Q: Which surface of the target, the sulfurtransferase complex subunit TusC, does this minibinder cover?

Target sequence: MSKTRTITLLIKQAPYGSSKAKAALDMALSAAVFEQNVQLIFMSDGVFQLLPDQQPAGILAKNTSAALTALPLYGIESVYVDADSLQQRNLSLDGLAIDVESVSTEQLATLIHESDVLVTL

Starting binder: SELRRSLRKLRKLKRKLRDAYRKAGVDMSQVDRVERAIRRIERALDAGYSDDEVMDLIKRGFDELRKGIDIYVEALN

A: The binder's first and third helices lie across a mostly helical, nonpolar patch. It includes the target's L29, A32, V33, L73 and Y74, with the acidic E35 and E77 on neighboring loops. All structures and binding effects here are calculated, and only experiments could confirm them.

Q: What does R5S+K16E+L65F+I69S do to the binder? R5 rests against the target's E35, K16 pairs with E77, L65 brushes L29 and L73, and I69 packs against L73 and Y74.

A: It brings a large predicted loss, with no reliable pose. Like-charge repulsion at 16 or lost nonpolar bulk at 69 could contribute, but neither is isolated.

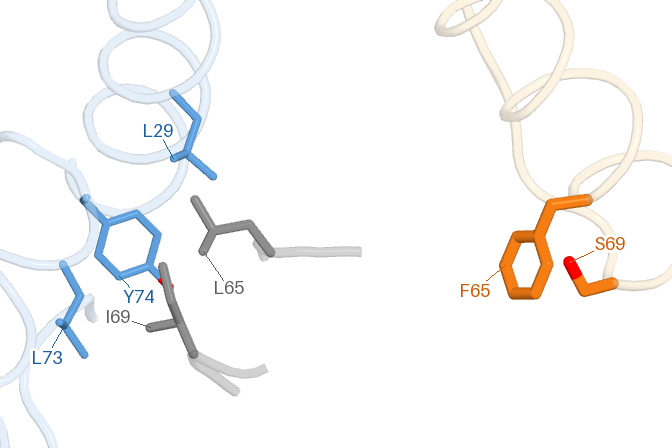
L65F and I69S overlaid on the earlier pose near target L29, L73 and Y74, with old side chains gray, new ones orange and target residues blue. Only one of the repeated predictions is pictured each time, with dashes for its possible hydrogen bonds; a bond that most other predictions lack is treated as absent in the text.

Q: And S1A+R8S+L65K+D70G? S1 has no steady partner, while R8 grazes the target's E35, L65 grazes L29 and L73, and D70 grazes Y74.

A: This variant is predicted to bind far worse and finds no dependable placement. Lysine brings charge to a nonpolar patch and glycine can loosen a helix, so either might be involved.

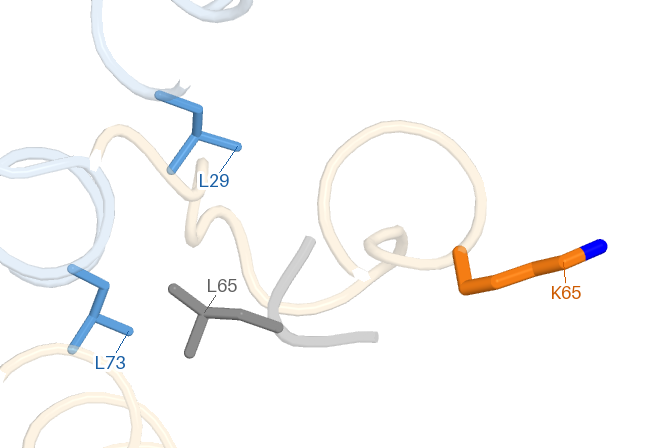
L65K overlaid on the earlier pose beside target L29 and L73.

Q: What about R8H+K16L+R66N+V73Y? R8 skims the target's E35, K16 pairs with E77, R66 lies against L29, and V73 skims A70.

A: The modelled interface deteriorates sharply, leaving no trustworthy pose. Tyrosine may be too bulky at 73, though the other substitutions could equally be responsible.

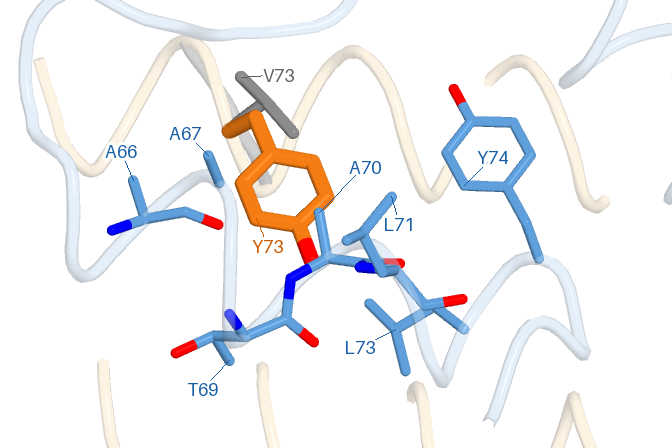
V73Y overlaid on the earlier pose near target A66, A70, L73 and Y74.

Q: The binder's S6 sits against the target's V33 and hydrogen-bonds to its backbone. How does S6I fare?

A: It is expected to be a much weaker binder, without a credible pose. Isoleucine cannot make that side-chain hydrogen bond, and in this design its extra bulk may find nothing to compensate.

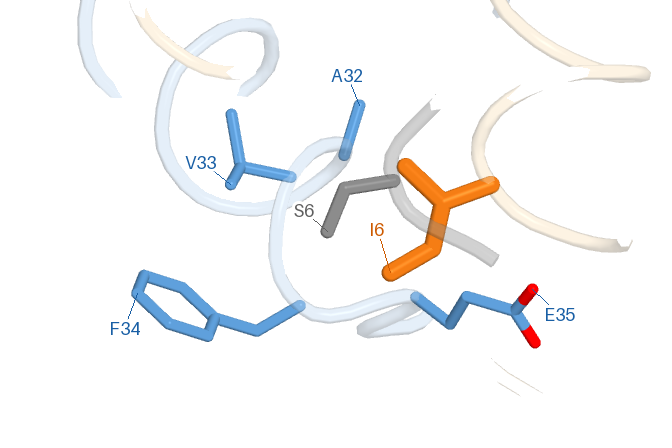
S6I near target A32, V33, F34 and E35.

Q: L13, in the first helix, only lightly touches the target's A32, P72, L73 and G75. What happens with L13V?

A: The predicted loss is large, and no pose is convincing. Such light contacts hardly explain it. Leucine's length may fill space between the binder's helices and the target, and valine is also less suited to a helix.

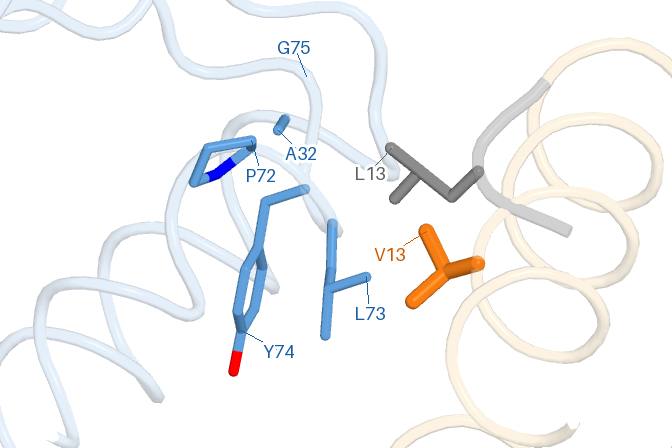
L13V near target A32, P72, L73, Y74 and G75.

Q: And K14R, where the lysine has no steady target contact?

A: Predicted binding is essentially unchanged. Arginine keeps the charge and likewise stays clear of the target. The binder's V73 settles against target A66, but the starting sequence remains the working design.

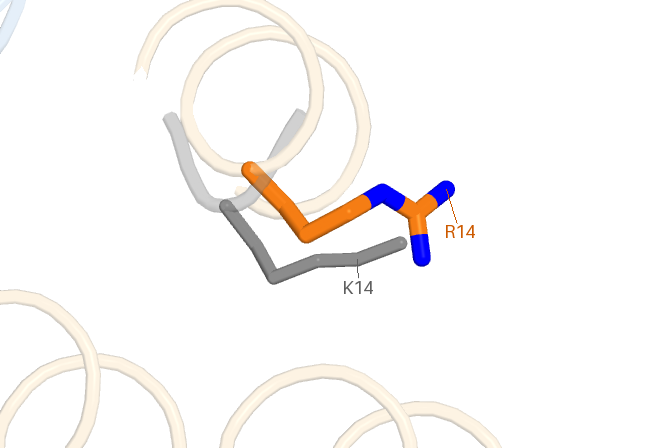
K14R, with no target residue close enough to be drawn.

Q: F62, in the third helix, packs against the target's A32 and V33. What does F62M do?

A: The modelled interface improves greatly, and this becomes the working design. Methionine contacts the target's S30, V33 and F34. The binder's S6 and M55 also reach F34, and L65 takes over from R66 against L29. A flexible nonpolar chain probably lets F34 nestle against the binder where a rigid ring did not.

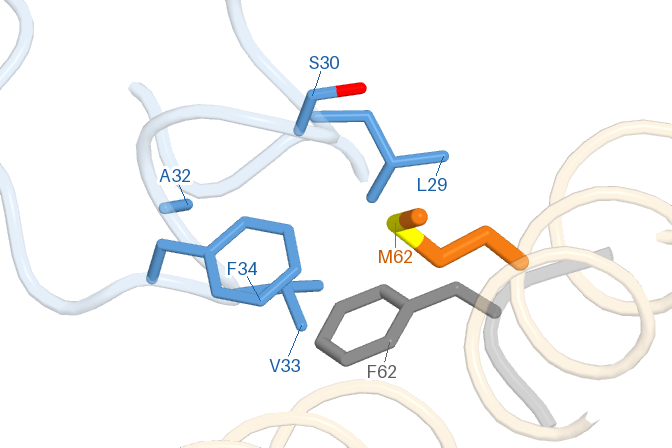
F62M among target L29, S30, A32, V33 and F34.

Q: What about L17S? That leucine just grazes the target's L73.

A: The variant is predicted to bind much worse, with no reliable pose. So slight a contact suggests an indirect cause: leucine may support the binder's core, which a small polar serine would do poorly.

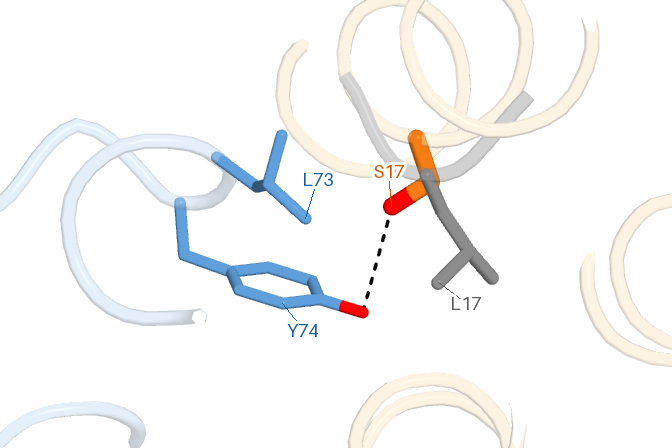
L17S near target L73 and Y74.

Q: How does S6W+I58R+M62R+L65Y compare? S6, I58 and M62 all contact the target's F34. S6 and M62 also meet V33, M62 meets S30, and L65 lies against L29.

A: It gives a predicted loss. The pose shifts, and both new arginines form salt bridges with the target's E35. Y65 contacts F34 and L73, hydrogen-bonding to the latter's backbone, while W6 only brushes F34 and E35. The binder's R5 loses E35 and M55 loses F34. The new polar contacts apparently do not repay the disturbed fit.

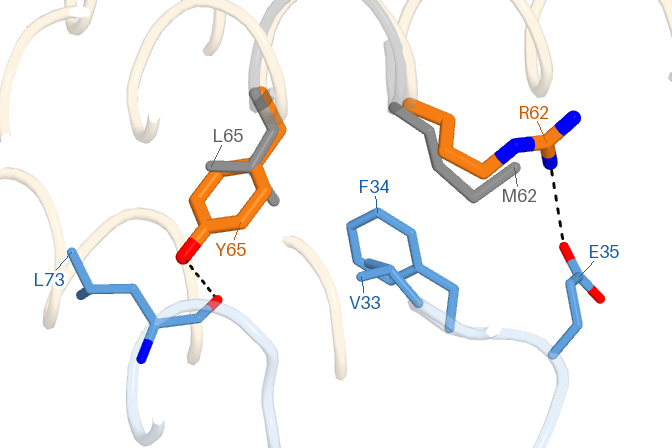
M62R and L65Y near target V33, F34, E35 and L73, with the old binder overlaid on the new pose.

Q: And E2A+L3P+S6I+K12D? E2 hydrogen-bonds to the target's S2, and S6 contacts V33 and F34, with its hydrogen bond to the V33 backbone. L3 and K12 have no steady partners.

A: This is a predicted gain, and all these substitutions enter the working design. I6 packs against the target's F34, A2 skims E35, and P3 and D12 make no steady contact. M62 lets go of S30. S6I alone brought a large predicted loss while 62 was phenylalanine, so isoleucine may fit only once F34 is engaged. Its companions could also account for the gain.

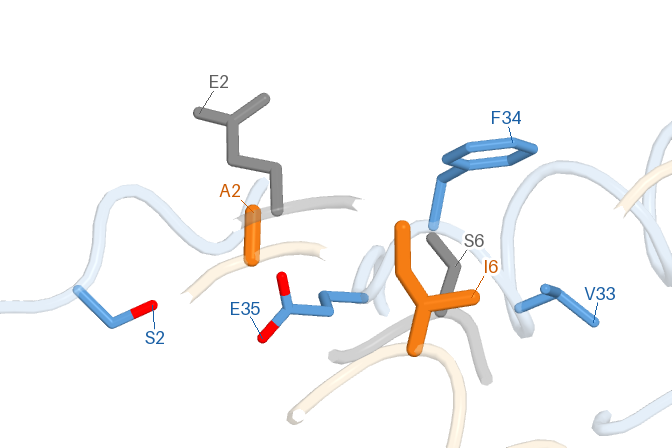
S6I and E2A near target S2, V33, F34 and E35.

Q: What follows from K9R+L17G+Y72H+L76F? K9 lies against the target's A32, and L17 grazes L73. Y72 contacts T69, A70 and L73, hydrogen-bonding to T69. L76 rests on A66, and its backbone hydrogen-bonds to N63.

A: A far weaker binder is expected, and its placement is uncertain. L17G strips a side chain that serine already could not replace, and histidine may cover less surface than tyrosine. Their shares cannot be separated.

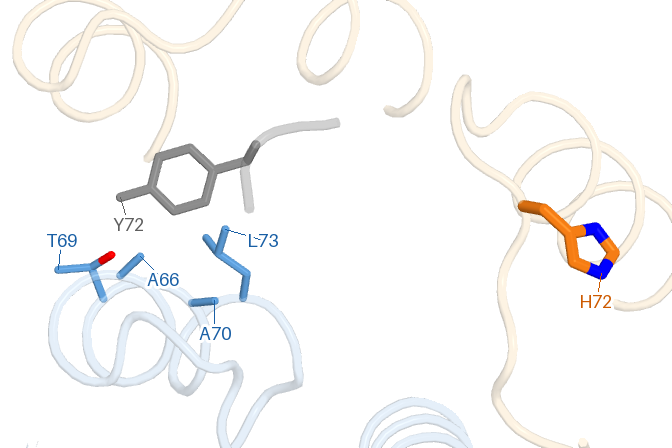
Y72H overlaid on the earlier pose near target A66, T69, A70 and L73.

Q: The binder's R66 now forms a salt bridge with the target's D26, but also sits near the positive K22. What does R66Q do?

A: The prediction stays about level, so R66 is kept. Glutamine packs against the target's D26 and L29, and the binder's N77 gains a hydrogen bond to the backbone of target K62. Losing an attraction and a repulsion together may roughly cancel out.

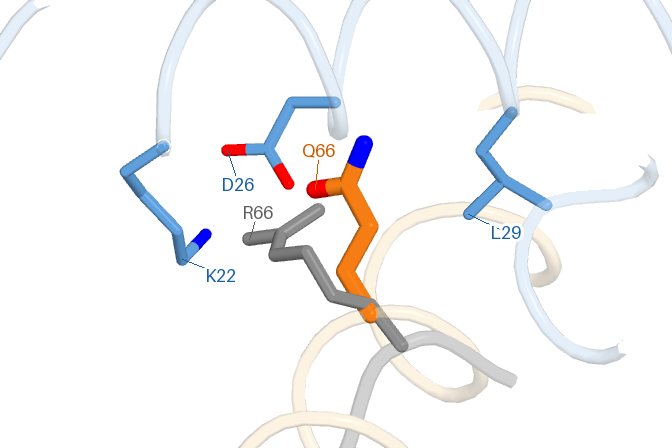
R66Q beside target K22, D26 and L29.

Q: What about L13N? The leucine now brushes the target's L29, V33, P72, L73 and G75.

A: The modelled interface deteriorates severely, and no dependable pose emerges. With both valine and asparagine faring poorly, this position seems to need leucine's shape as well as its nonpolar character.

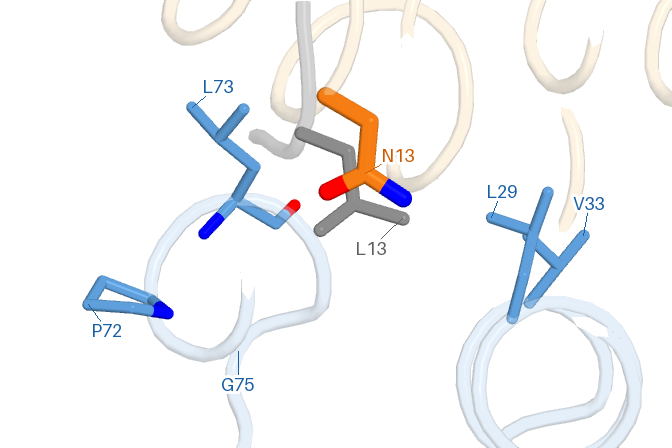
L13N near target L29, V33, P72, L73 and G75.

Q: The binder's terminal N77 lightly touches the target's A61 and N63. Does N77Q matter?

A: It makes little predicted difference and is not kept. Glutamine grazes the target's A61 and K62, so the longer amide seems to remain peripheral.

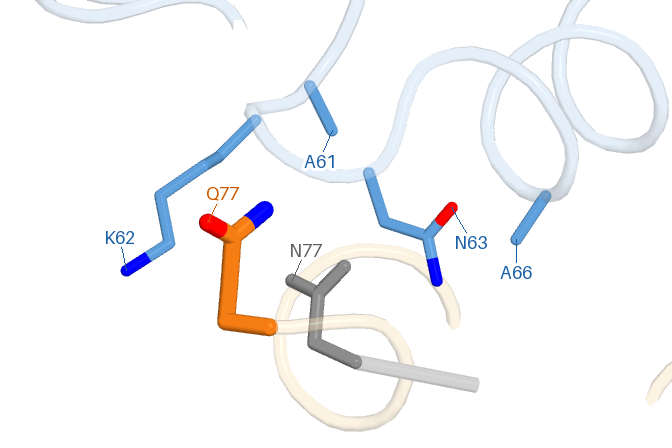
N77Q near target A61, K62, N63 and A66.

Q: And L76R? The leucine rests on the target's A66, with its backbone hydrogen-bonded to N63.

A: Predicted binding holds roughly steady, and the working design stands. Arginine only skims the target's N63, A66 and T69, and the binder's Y72 loses its packing against T69. This edge probably contributes little and leaves room for a charge to reach water.

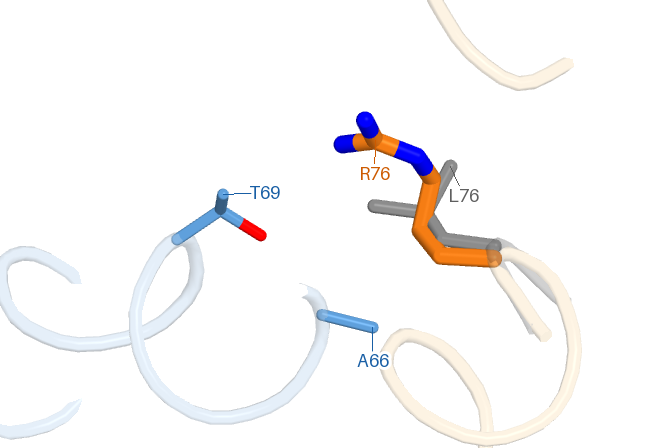
L76R beside target A66 and T69.

Q: What does K9R+L65I+I69H+D70A do? K9 contacts the target's A32, L65 contacts L29, I69 contacts L73 and Y74, and D70 forms a salt bridge with K22.

A: The result is a large predicted loss with no credible pose. Histidine puts a polar ring on a nonpolar patch, and alanine removes a charge pair. Either is a plausible cause, though neither is tested alone.

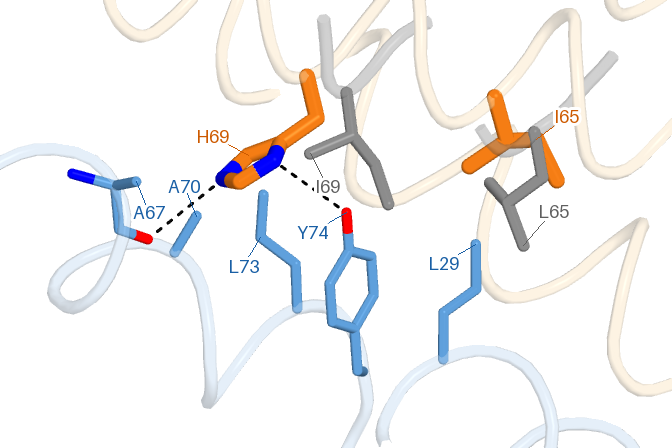
I69H and L65I overlaid on the earlier pose near target L29, A67, A70, L73 and Y74.

Q: How about A2F+K16L+A47G+N77Q? A2 skims the target's E35, K16 pairs with E77, and N77 grazes A61 and N63. A47, in the middle helix, has no steady partner.

A: The variant is predicted to bind about as well, and nothing is carried forward. F2 packs against the target's F34, and M62 regains S30. L16 brushes P72 and L73, Q77 brushes N63, and G47 stays clear. The salt bridge to E77 seems dispensable here, although new packing may mask its loss.

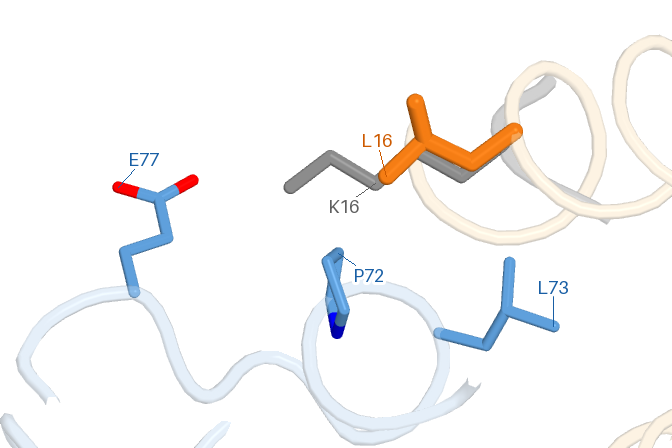
K16L near target P72, L73 and E77.

Q: And I6A+M62F+K67R+N77Q? I6 packs against the target's F34, and M62 against V33 and F34. K67 has no steady partner, and N77 grazes A61 and N63.

A: It is expected to be a much weaker binder. A6 merely grazes the target's V33, and F62 contacts L29 and V33, so neither holds F34. R67 stays clear and Q77 remains peripheral. The binder's L13 gains L73 and R66 gains L29, but L10 loses V33 and A20 loses L73. Given the earlier F62M result, weaker packing around F34 is the likeliest cause.

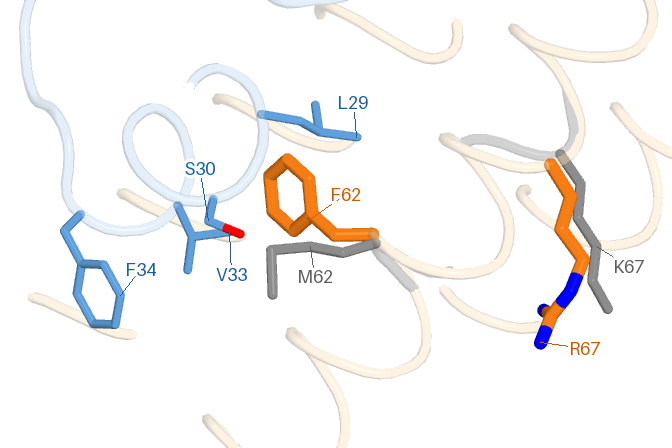
M62F and K67R with target L29, S30, V33 and F34.

Q: Which design is best overall?

A: The one carrying E2A+L3P+S6I+K12D+F62M. It has a confidently modelled interface and is predicted to bind far better than the start.

Final binder: SAPRRILRKLRDLKRKLRDAYRKAGVDMSQVDRVERAIRRIERALDAGYSDDEVMDLIKRGMDELRKGIDIYVEALN

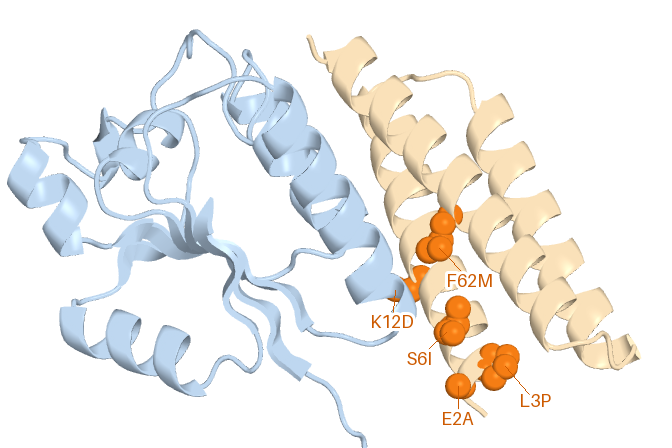
The final complex, with the target pale blue, the binder pale orange and side chains that differ from the start as orange spheres.

Q: What does this target want from a binder?

A: The predictions favor nonpolar packing around the target's V33 and F34. Flexible methionine at binder position 62 has the clearest support. It is joined by L10, M55 and I6, the last favored only alongside M62 and other substitutions. The binder's L65 covers target L29, while I69 and Y72 cover the patch around L73, though these positions were changed only in groups. Leucines at 13 and 17 appear important despite their light contacts.

At the rim, the binder's R5, K16, R66 and D70 pair with the target's E35, E77, D26 and K22, respectively. Binder positions 14, 16, 66, 76 and 77 tolerate some change. The predictions argue against shortening the leucines at 13 and 17 or making them polar, against phenylalanine at 62, and against trading the nonpolar fit around the target's F34 for extra salt bridges.